Designing a minibinder for a HIT domain-containing protein

The surface this binder covers consists mainly of a helix near the target's C-terminus, the loop that follows it and the edge of a neighbouring helix. The target is a HIT domain-containing protein from Pseudomonadota, and the binder is a helical minibinder of 63 residues. All structures and binding outcomes here are computed predictions, not measurements.

Target sequence: MHKPFELDRQLLADTLPVGDLPMCRVLLMNDSRYPWLVLVPRRSGLVELDALDRHDRIAVMDDVHCATGALRRACSIDKINLGALGNVVRQLHLHVIGRTHADRAWPAPVWGNGSAIAYPQDAASTRVSTLAGYLAVTRDFRVTEGD

Starting binder sequence: MTEEEKKILKQVKKATKSKKGVRKMKDYLKEKLEETDDPELSDFMVEKYYFLVKVLKKKEAAE

The two are predicted to dock like this:
Amino acid sequence: MHKPFELDRQLLADTLPVGDLPMCRVLLMNDSRYPWLVLVPRRSGLVELDALDRHDRIAVMDDVHCATGALRRACSIDKINLGALGNVVRQLHLHVIGRTHADRAWPAPVWGNGSAIAYPQDAASTRVSTLAGYLAVTRDFRVTEGD
Amino acid sequence: MTEEEKKILKQVKKATKSKKGVRKMKDYLKEKLEETDDPELSDFMVEKYYFLVKVLKKKEAAE
């Protein structure tokens, strides 16, 4: 059965929509403690990165590059963390996380260090608009419907 | 709001009157962003750029 791309329900619940880069749906993790983007390659049934051919893997990494740039322009960042875990949500998604030496988890990974602190609604809208703007100015970017 | 931000906002409002105006203003903001070192002004301009992206999409859908 040929299904269109559909975002995992848990990812949808945990994030705020930003838009689409050429390969990936871009989401903002709803955790104001870290500037944290989640990139989901728009391929139905995709669980692991090695299931993509070379061309699509390059497209994913080009999107990661663009996401990194948007974070650095929007936020003060000491280090980028990049990861793909997937132990809870099977759909392949890549975390692109801006870190600072002062952030709560430093130097540990952000997982397992306290609970997420949701963005207040106005702050969420502002952060999304700023990140979408930096993404849009550097690559082909599609706005999220309903934003 | 700074004087430069006020000027840009006026230009953005005028630009929304036509597809051509929106495209020209988007191009202008993109160029100006490469010249700007001020983070506050940069964030202001990308937010207006993104607003114009949405306006253009809306105008194109209304054809």
């Amino acid at each position: 059965m040929h299904k269109p791309f559909e975002l995992d329900r848990q990812l949808l619940a945990d994030t705020l929509p930003v838009g689409d880069l050429p390969m990936c749906r871009v989401l903002l993790m709803n955790d104001s403690r870290y500037p944290w983007l989640v990139l989901v390659p728009r391929r139905s049934g995709l669980v692991e990165l090695d299931a993509l051919d070379r061309h699509d893997r390059i497209a994913v990494m080009d999107d990661v590059h663009c996401a990194t740039g948007a974070l650095r322009r929007a936020c003060s960042i000491d280090k980028i963390n990049l990861g793909a875990l997937g132990n809870v949500v099977r759909q392949l998604h890549l975390h692109v996380i801006g870190r600072t030496h002062a952030d709560r988890a430093w130097p540990a990974p952000v997982w397992g260090n306290g609970s997420a602190i949701a963005y207040p609604q106005d702050a969420a809208s502002t952060r999304v608009s700023t990140l979408a703007g930096y993404l849009a100015v550097t690559r082909d970017f599609r706005v999220t419907e309903g934003d | 709001m700074t004087e430069e931000e006020k000027k840009i906002l006026k230009q953005v409002k005028k630009a929304t009157k036509s597809k051509k105006g929106v495209r020209k203003m988007k191009d202008y903001l993109k160029e100006k962003l490469e010249e700007t070192d001020d983070p506050e002004l940069s964030d202001f301009m990308v937010e207006k750029y993104y607003f114009l992206v949405k306006v253009l999409k809306k105008k194109e859908a209304a054809e």

Every mutation is in the binder. Each mutant is compared with the parent sequence, meaning the best design up to that point.

Q: Leu33, in the binder's second helix, grazes target Arg73 and Val137. If only gains in predicted binding are worth keeping, does L33K qualify?

A: It does not; predicted binding drops sharply. The mutant has no reliable placement on the target, so its contacts are unknown. Since leucine touches the target so lightly, its main role may be to support the binder's own helical packing.

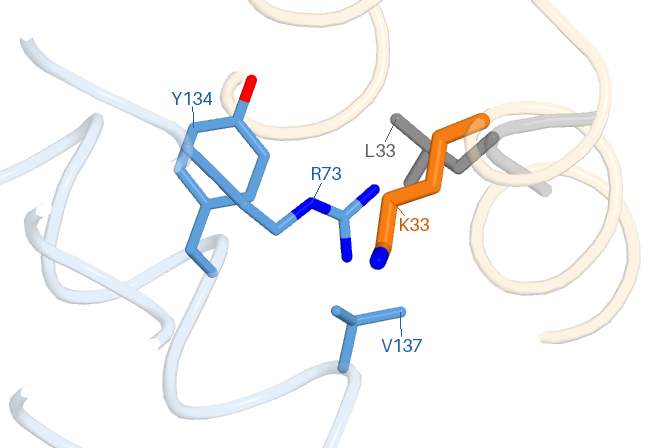
L33K overlaid on the parent's pose near target Arg73, Tyr134 and Val137, with the old side chain gray, the new one orange and target residues blue. Dashes in these pictures mark polar contacts in a single prediction; a bond that most other predictions lack is treated as absent in the text.

Q: Tyr49, in the binder's third helix, rests against target Ala136 and Val137. Is Y49Q expected to bind at least as well as the parent sequence?

A: No, it is expected to fall far short, and no convincing complex forms in the model. Tyrosine's ring probably covers these small nonpolar side chains in a way that flexible, polar glutamine cannot.

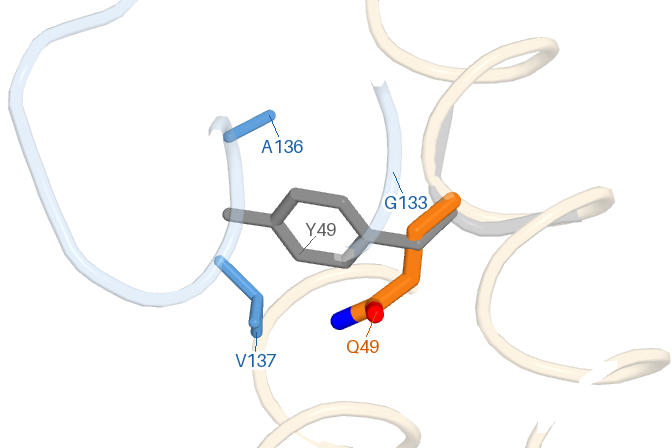
Y49Q overlaid on the parent's pose, with target Gly133, Ala136 and Val137.

Q: Binder Asp43, in the third helix, touches target Thr130 and hydrogen bonds with Tyr134, partly through backbone. Would D43V leave predicted binding unaffected?

A: No, predicted binding drops. Valine only brushes those two residues, and the hydrogen bonds disappear. This suggests that a polar partner for the target tyrosine is worth more here than added nonpolar surface.

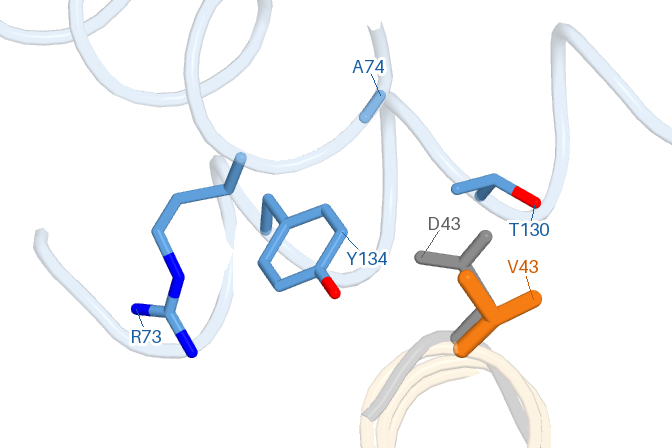
D43V with target Arg73, Ala74, Thr130 and Tyr134.

Q: L33E puts an acid where the binder's leucine skims target Arg73 and Val137. Does it count as an improvement?

A: It does not; modelled binding is much weaker, with no dependable pose. Glutamate could in principle pair with arginine, but both charges fare badly here, which points to the loss of leucine as the problem.

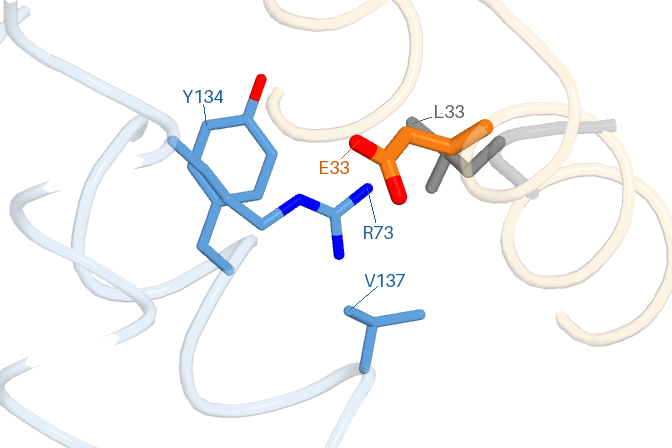
L33E overlaid on the parent's pose, with target Arg73, Tyr134 and Val137.

Q: Binder Lys30, in the second helix, makes glancing contact with target Val137. Does K30L at least match the parent sequence?

A: No, its predicted binding is far lower, and its position on the target is uncertain. Leucine beside valine looks chemically reasonable, and the parent's faint contact does not explain the loss.

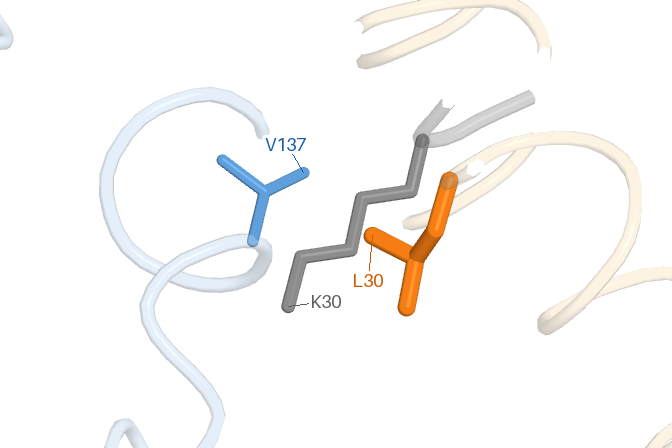
K30L beside target Val137.

Q: Binder Glu47, in the third helix, lies against target Ser129 and hydrogen bonds to Thr130. Is it true that E47K leaves predicted binding unchanged?

A: Yes, the prediction is essentially the same, and the parent sequence stays. Lysine keeps the Ser129 contact but loses the hydrogen bond. Apparently this position does not need a negative charge.

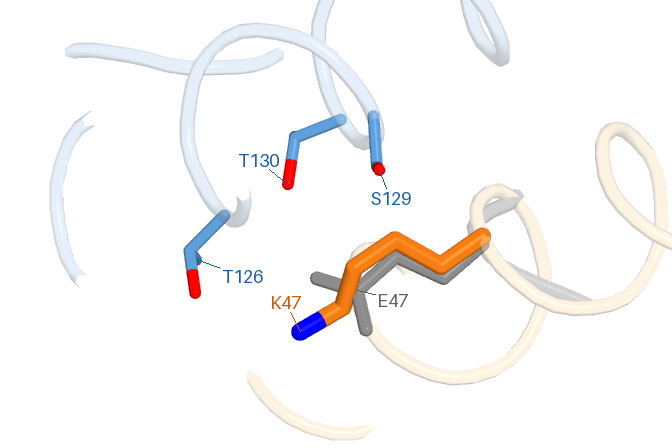
E47K with target Thr126, Ser129 and Thr130.

Q: Binder Lys54, in the third helix, leans on Val143 in the target's loop. Does K54L qualify as a gain?

A: It does; predicted binding rises greatly, and K54L is carried forward. Leucine still meets Val143, probably giving it a better nonpolar partner with no charge to shield from water. Elsewhere, binder Glu47 settles against target Thr130, and binder Tyr50 trades target Val143 for Phe141.

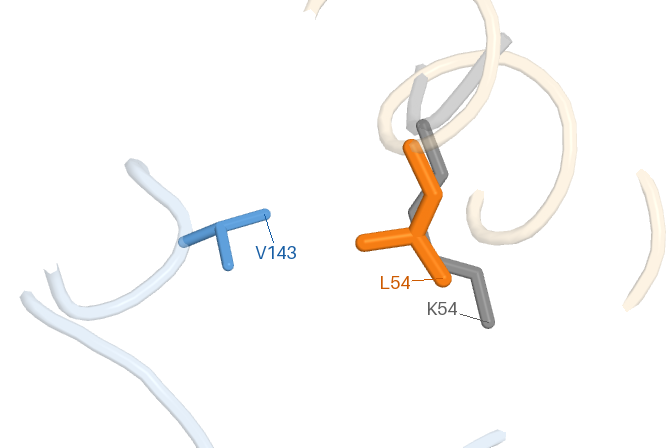
K54L beside target Val143.

Q: Y49W enlarges the binder ring that covers target Ala136 and Val137. With the K54L parent sequence setting the bar, does this mutant clear it?

A: No, it falls far short in predicted binding and cannot be placed with confidence. An aromatic ring alone seems insufficient; tyrosine's size and shape likely matter too.

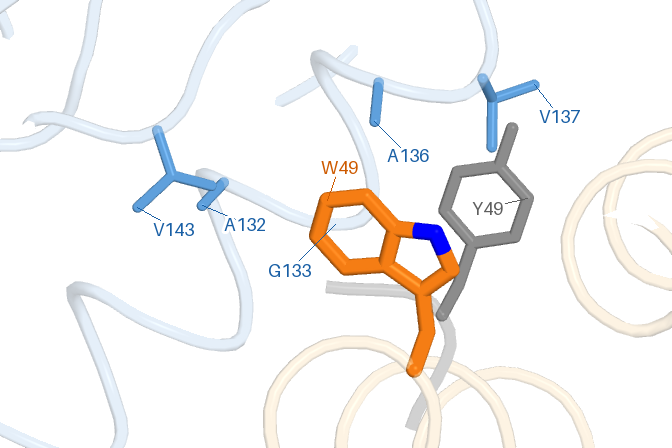
Y49W with target Ala132, Gly133, Ala136, Val137 and Val143.

Q: Binder Lys57, in the third helix, touches target Val143 and forms a salt bridge with Glu145. Is K57I a neutral change?

A: No, computed binding drops steeply, leaving no trustworthy pose. Isoleucine might suit the valine, but it offers the glutamate no polar partner, which may account for the loss.

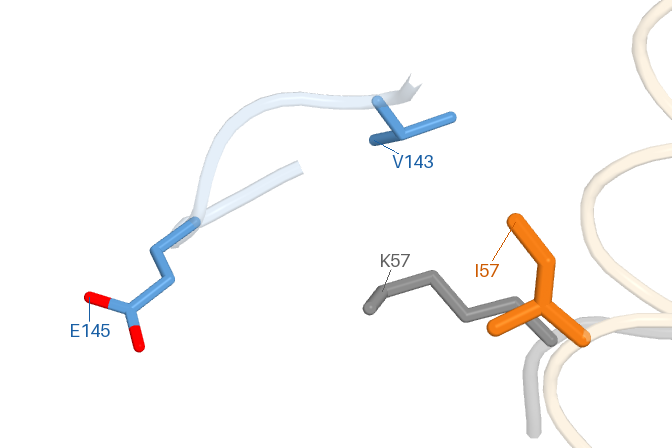
K57I with target Val143 and Glu145.

Q: Binder Val46, in the third helix, sits against target Thr130, Gly133 and Tyr134. Does V46A earn a place by raising predicted binding?

A: It does; predicted binding goes up, and the parent sequence becomes V46A/K54L. Alanine keeps Gly133 and Tyr134 but gives up Thr130. Binder Lys30 now rests on target Val137, while binder Leu33 and Ser42 gain backbone hydrogen bonds with target Arg73 and Tyr134, respectively. The smaller side chain plausibly lets the helices sit closer together.

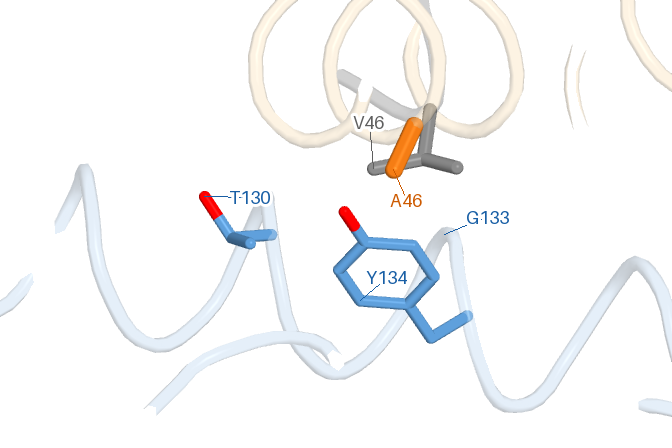
V46A with target Thr130, Gly133 and Tyr134.

Q: Binder Leu54 contacts target Val143. Is L54F at least as good as the parent sequence?

A: No, it is predicted to bind far more weakly. Phenylalanine makes no lasting contact with the target, although binder Tyr50 regains Val143. The rigid ring probably cannot fit where leucine does, so being nonpolar is not enough.

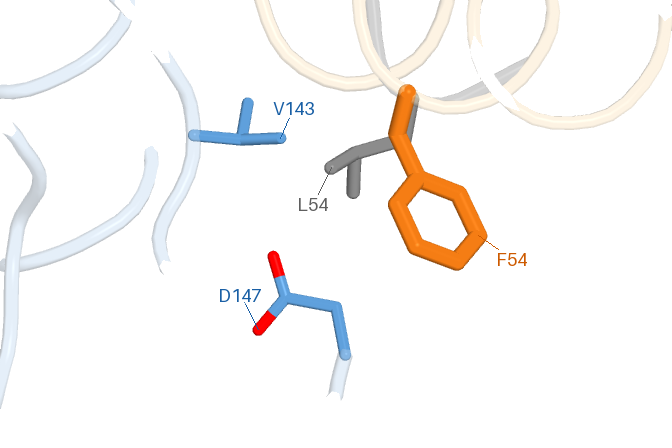
L54F with target Val143 and Asp147.

Q: Binder Ala46 nestles against target Gly133 and Tyr134. Would A46R leave modelled binding as it is?

A: No, modelled binding falls heavily, and no credible arrangement of the pair emerges. Glycine has no side chain and allows a close approach, which a long, charged arginine would likely obstruct.

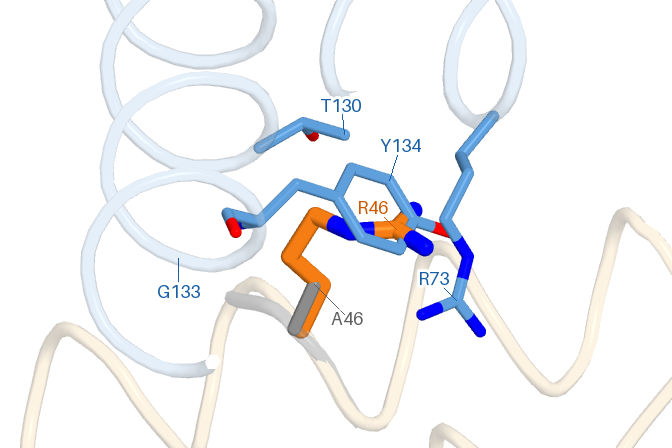
A46R overlaid on the parent's pose, with target Arg73, Thr130, Gly133 and Tyr134.

Q: Binder Glu47 now touches both target Ser129 and Thr130, with a hydrogen bond to the latter. Does E47F qualify as an improvement?

A: It does not; predicted binding is much lower and the pose is unresolved. A bulky nonpolar ring is presumably a poor neighbour for these two small, hydroxyl-bearing residues.

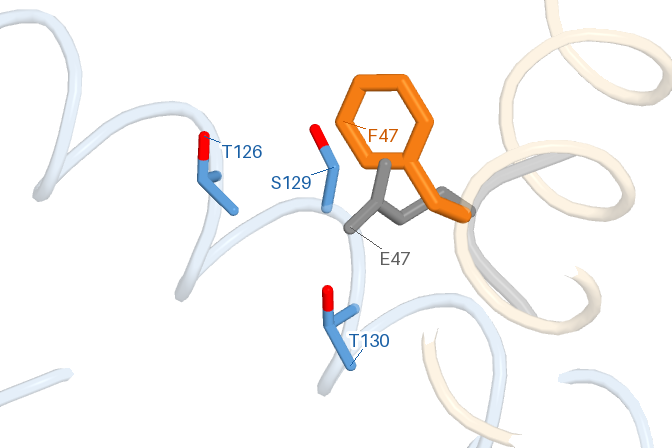
E47F with target Thr126, Ser129 and Thr130.

Q: Y49D places aspartate where the binder's tyrosine meets target Ala136 and Val137. Does it hold level with the parent sequence?

A: No, expected binding falls far below it, without a well-defined complex. A short, charged side chain probably cannot cover this nonpolar patch. Alongside glutamine and tryptophan, it argues for a specific fit of tyrosine.

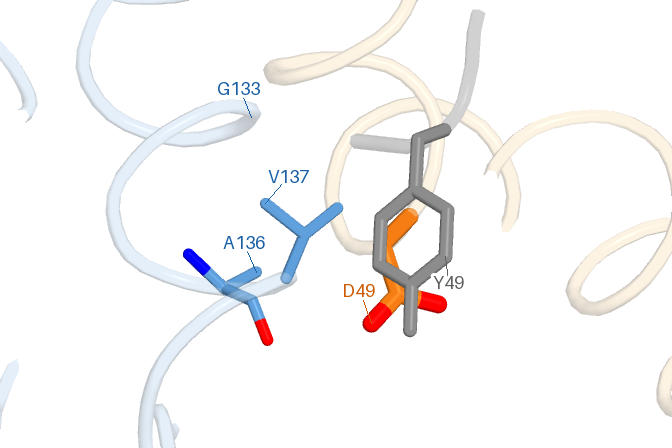
Y49D overlaid on the parent's pose, with target Gly133, Ala136 and Val137.

Q: E47Q turns the binder's acid beside target Ser129 and Thr130 into an amide. Is it true that predicted binding is unaffected?

A: No, predicted binding rises, and the parent sequence becomes V46A/E47Q/K54L. Glutamine keeps both contacts and the Thr130 hydrogen bond, so contacts alone do not explain the gain. A neutral amide may be cheaper to bury partly than a carboxylate, while preserving the bond that lysine loses.

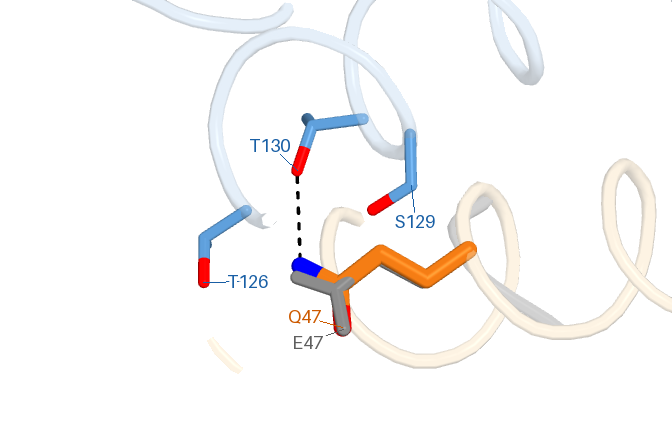
E47Q with target Thr126, Ser129 and Thr130.

Q: Binder Leu33 now has a backbone hydrogen bond with target Arg73. If only improvements count, does L33D make the cut?

A: It does not; computed binding declines sharply, and the mutant has no reliable pose. Aspartate has the same backbone groups, so leucine's side chain may be what holds that backbone in position.

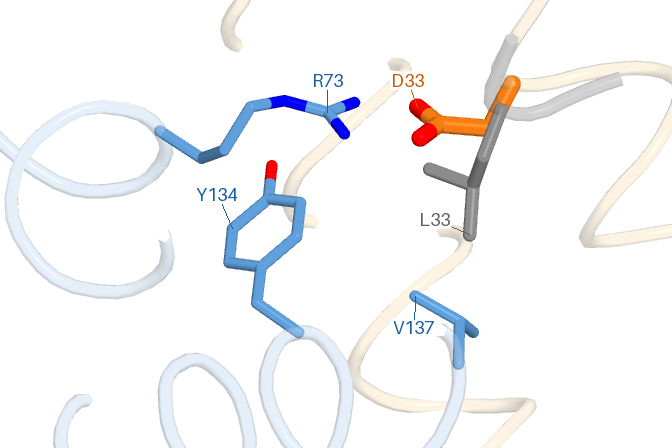
L33D overlaid on the parent's pose, with target Arg73, Tyr134 and Val137.

Q: Binder Lys57 still lies on target Val143 and pairs with Glu145. Does K57Q meet the standard of the parent sequence?

A: Yes, it roughly matches it in predicted binding, though it is not carried forward. Glutamine touches target Arg142 and Val143 and hydrogen bonds to the Val143 backbone and Glu145; binder Tyr50 also picks up Val143. Hydrogen bonds seem able to replace the salt bridge, an option isoleucine lacks.

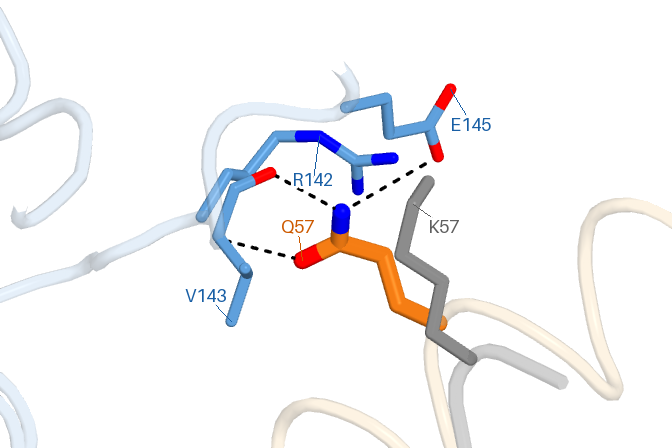
K57Q with target Arg142, Val143 and Glu145.

Q: L33M swaps one nonpolar side chain for another where the binder has its backbone hydrogen bond with target Arg73. Does predicted binding stay flat?

A: No, it drops greatly in the prediction, and the binding geometry is uncertain. The interface contacts do not explain such sensitivity. Since methionine is uncharged and similar in size, leucine's branched shape may be the requirement.

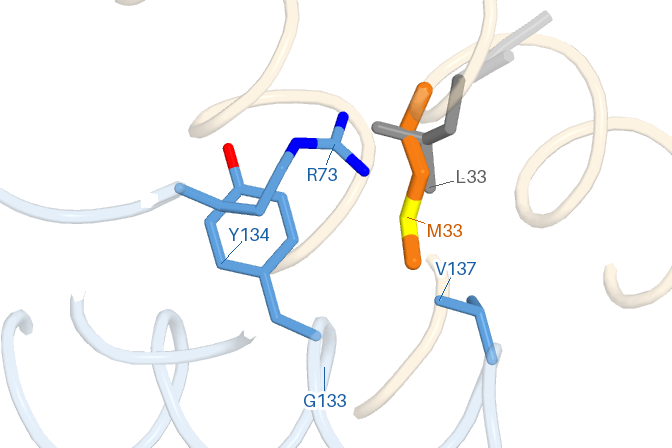
L33M overlaid on the parent's pose, with target Arg73, Gly133, Tyr134 and Val137.

Q: Binder Tyr50, in the third helix, spans target Ser129, Ala132 and Phe141. Does Y50S qualify as a gain?

A: It does not; predicted binding goes down. Serine keeps Ala132 and hydrogen bonds to the Ser129 backbone, but no longer reaches Phe141. Binder Val53 and Leu54 gain contacts with target Val143 and Glu145, respectively, while binder Lys57 loses Val143. These shifts apparently cannot replace a ring that bridges the target's helix and loop.

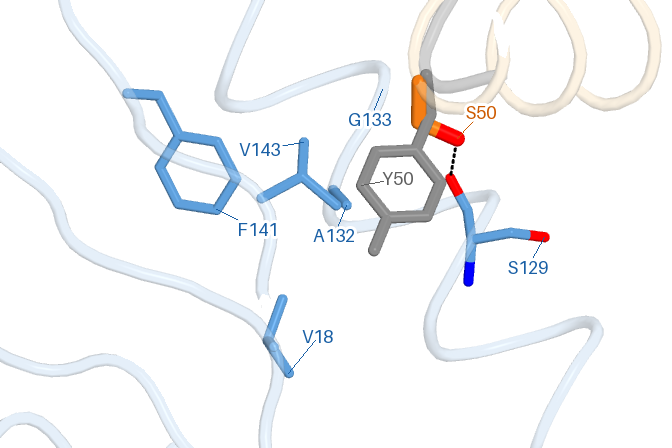
Y50S with target Val18, Ser129, Ala132, Gly133, Phe141 and Val143.

The best design overall is V46A/E47Q/K54L. It is predicted to bind far better than the starting design, and its interface is modelled with confidence.

Final binder sequence: MTEEEKKILKQVKKATKSKKGVRKMKDYLKEKLEETDDPELSDFMAQKYYFLVLVLKKKEAAE

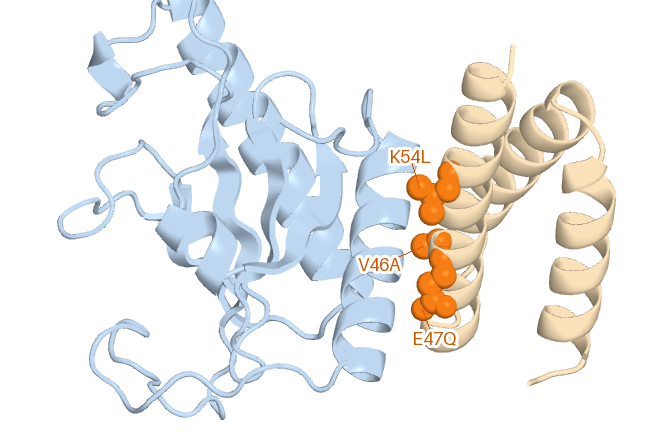
The final complex, with the target pale blue, the binder pale orange and the V46A/E47Q/K54L side chains as orange spheres.

Against this target, the predictions favor a binder whose third helix fits closely along the target helix. That means a small alanine at binder position 46, opposite target Gly133 and Tyr134, and a neutral, hydrogen-bonding glutamine at 47, beside target Ser129 and Thr130. Binder Tyr49 covers target Ala136 and Val137, while binder Tyr50 reaches across to target Phe141. Binder Asp43 and the untested Ser42 supply hydrogen bonds to target Tyr134.

At the target's loop, the predictions favor leucine at binder position 54, against target Val143, and a long polar residue, lysine or glutamine, at 57 to engage target Glu145. They also favor retaining binder Lys30 and Leu33, despite their modest contacts. They disfavor a bulky, charged residue at 46, phenylalanine at 47 or 54, branched nonpolar residues at 43 or 57, and every tested replacement of the tyrosines at 49 and 50.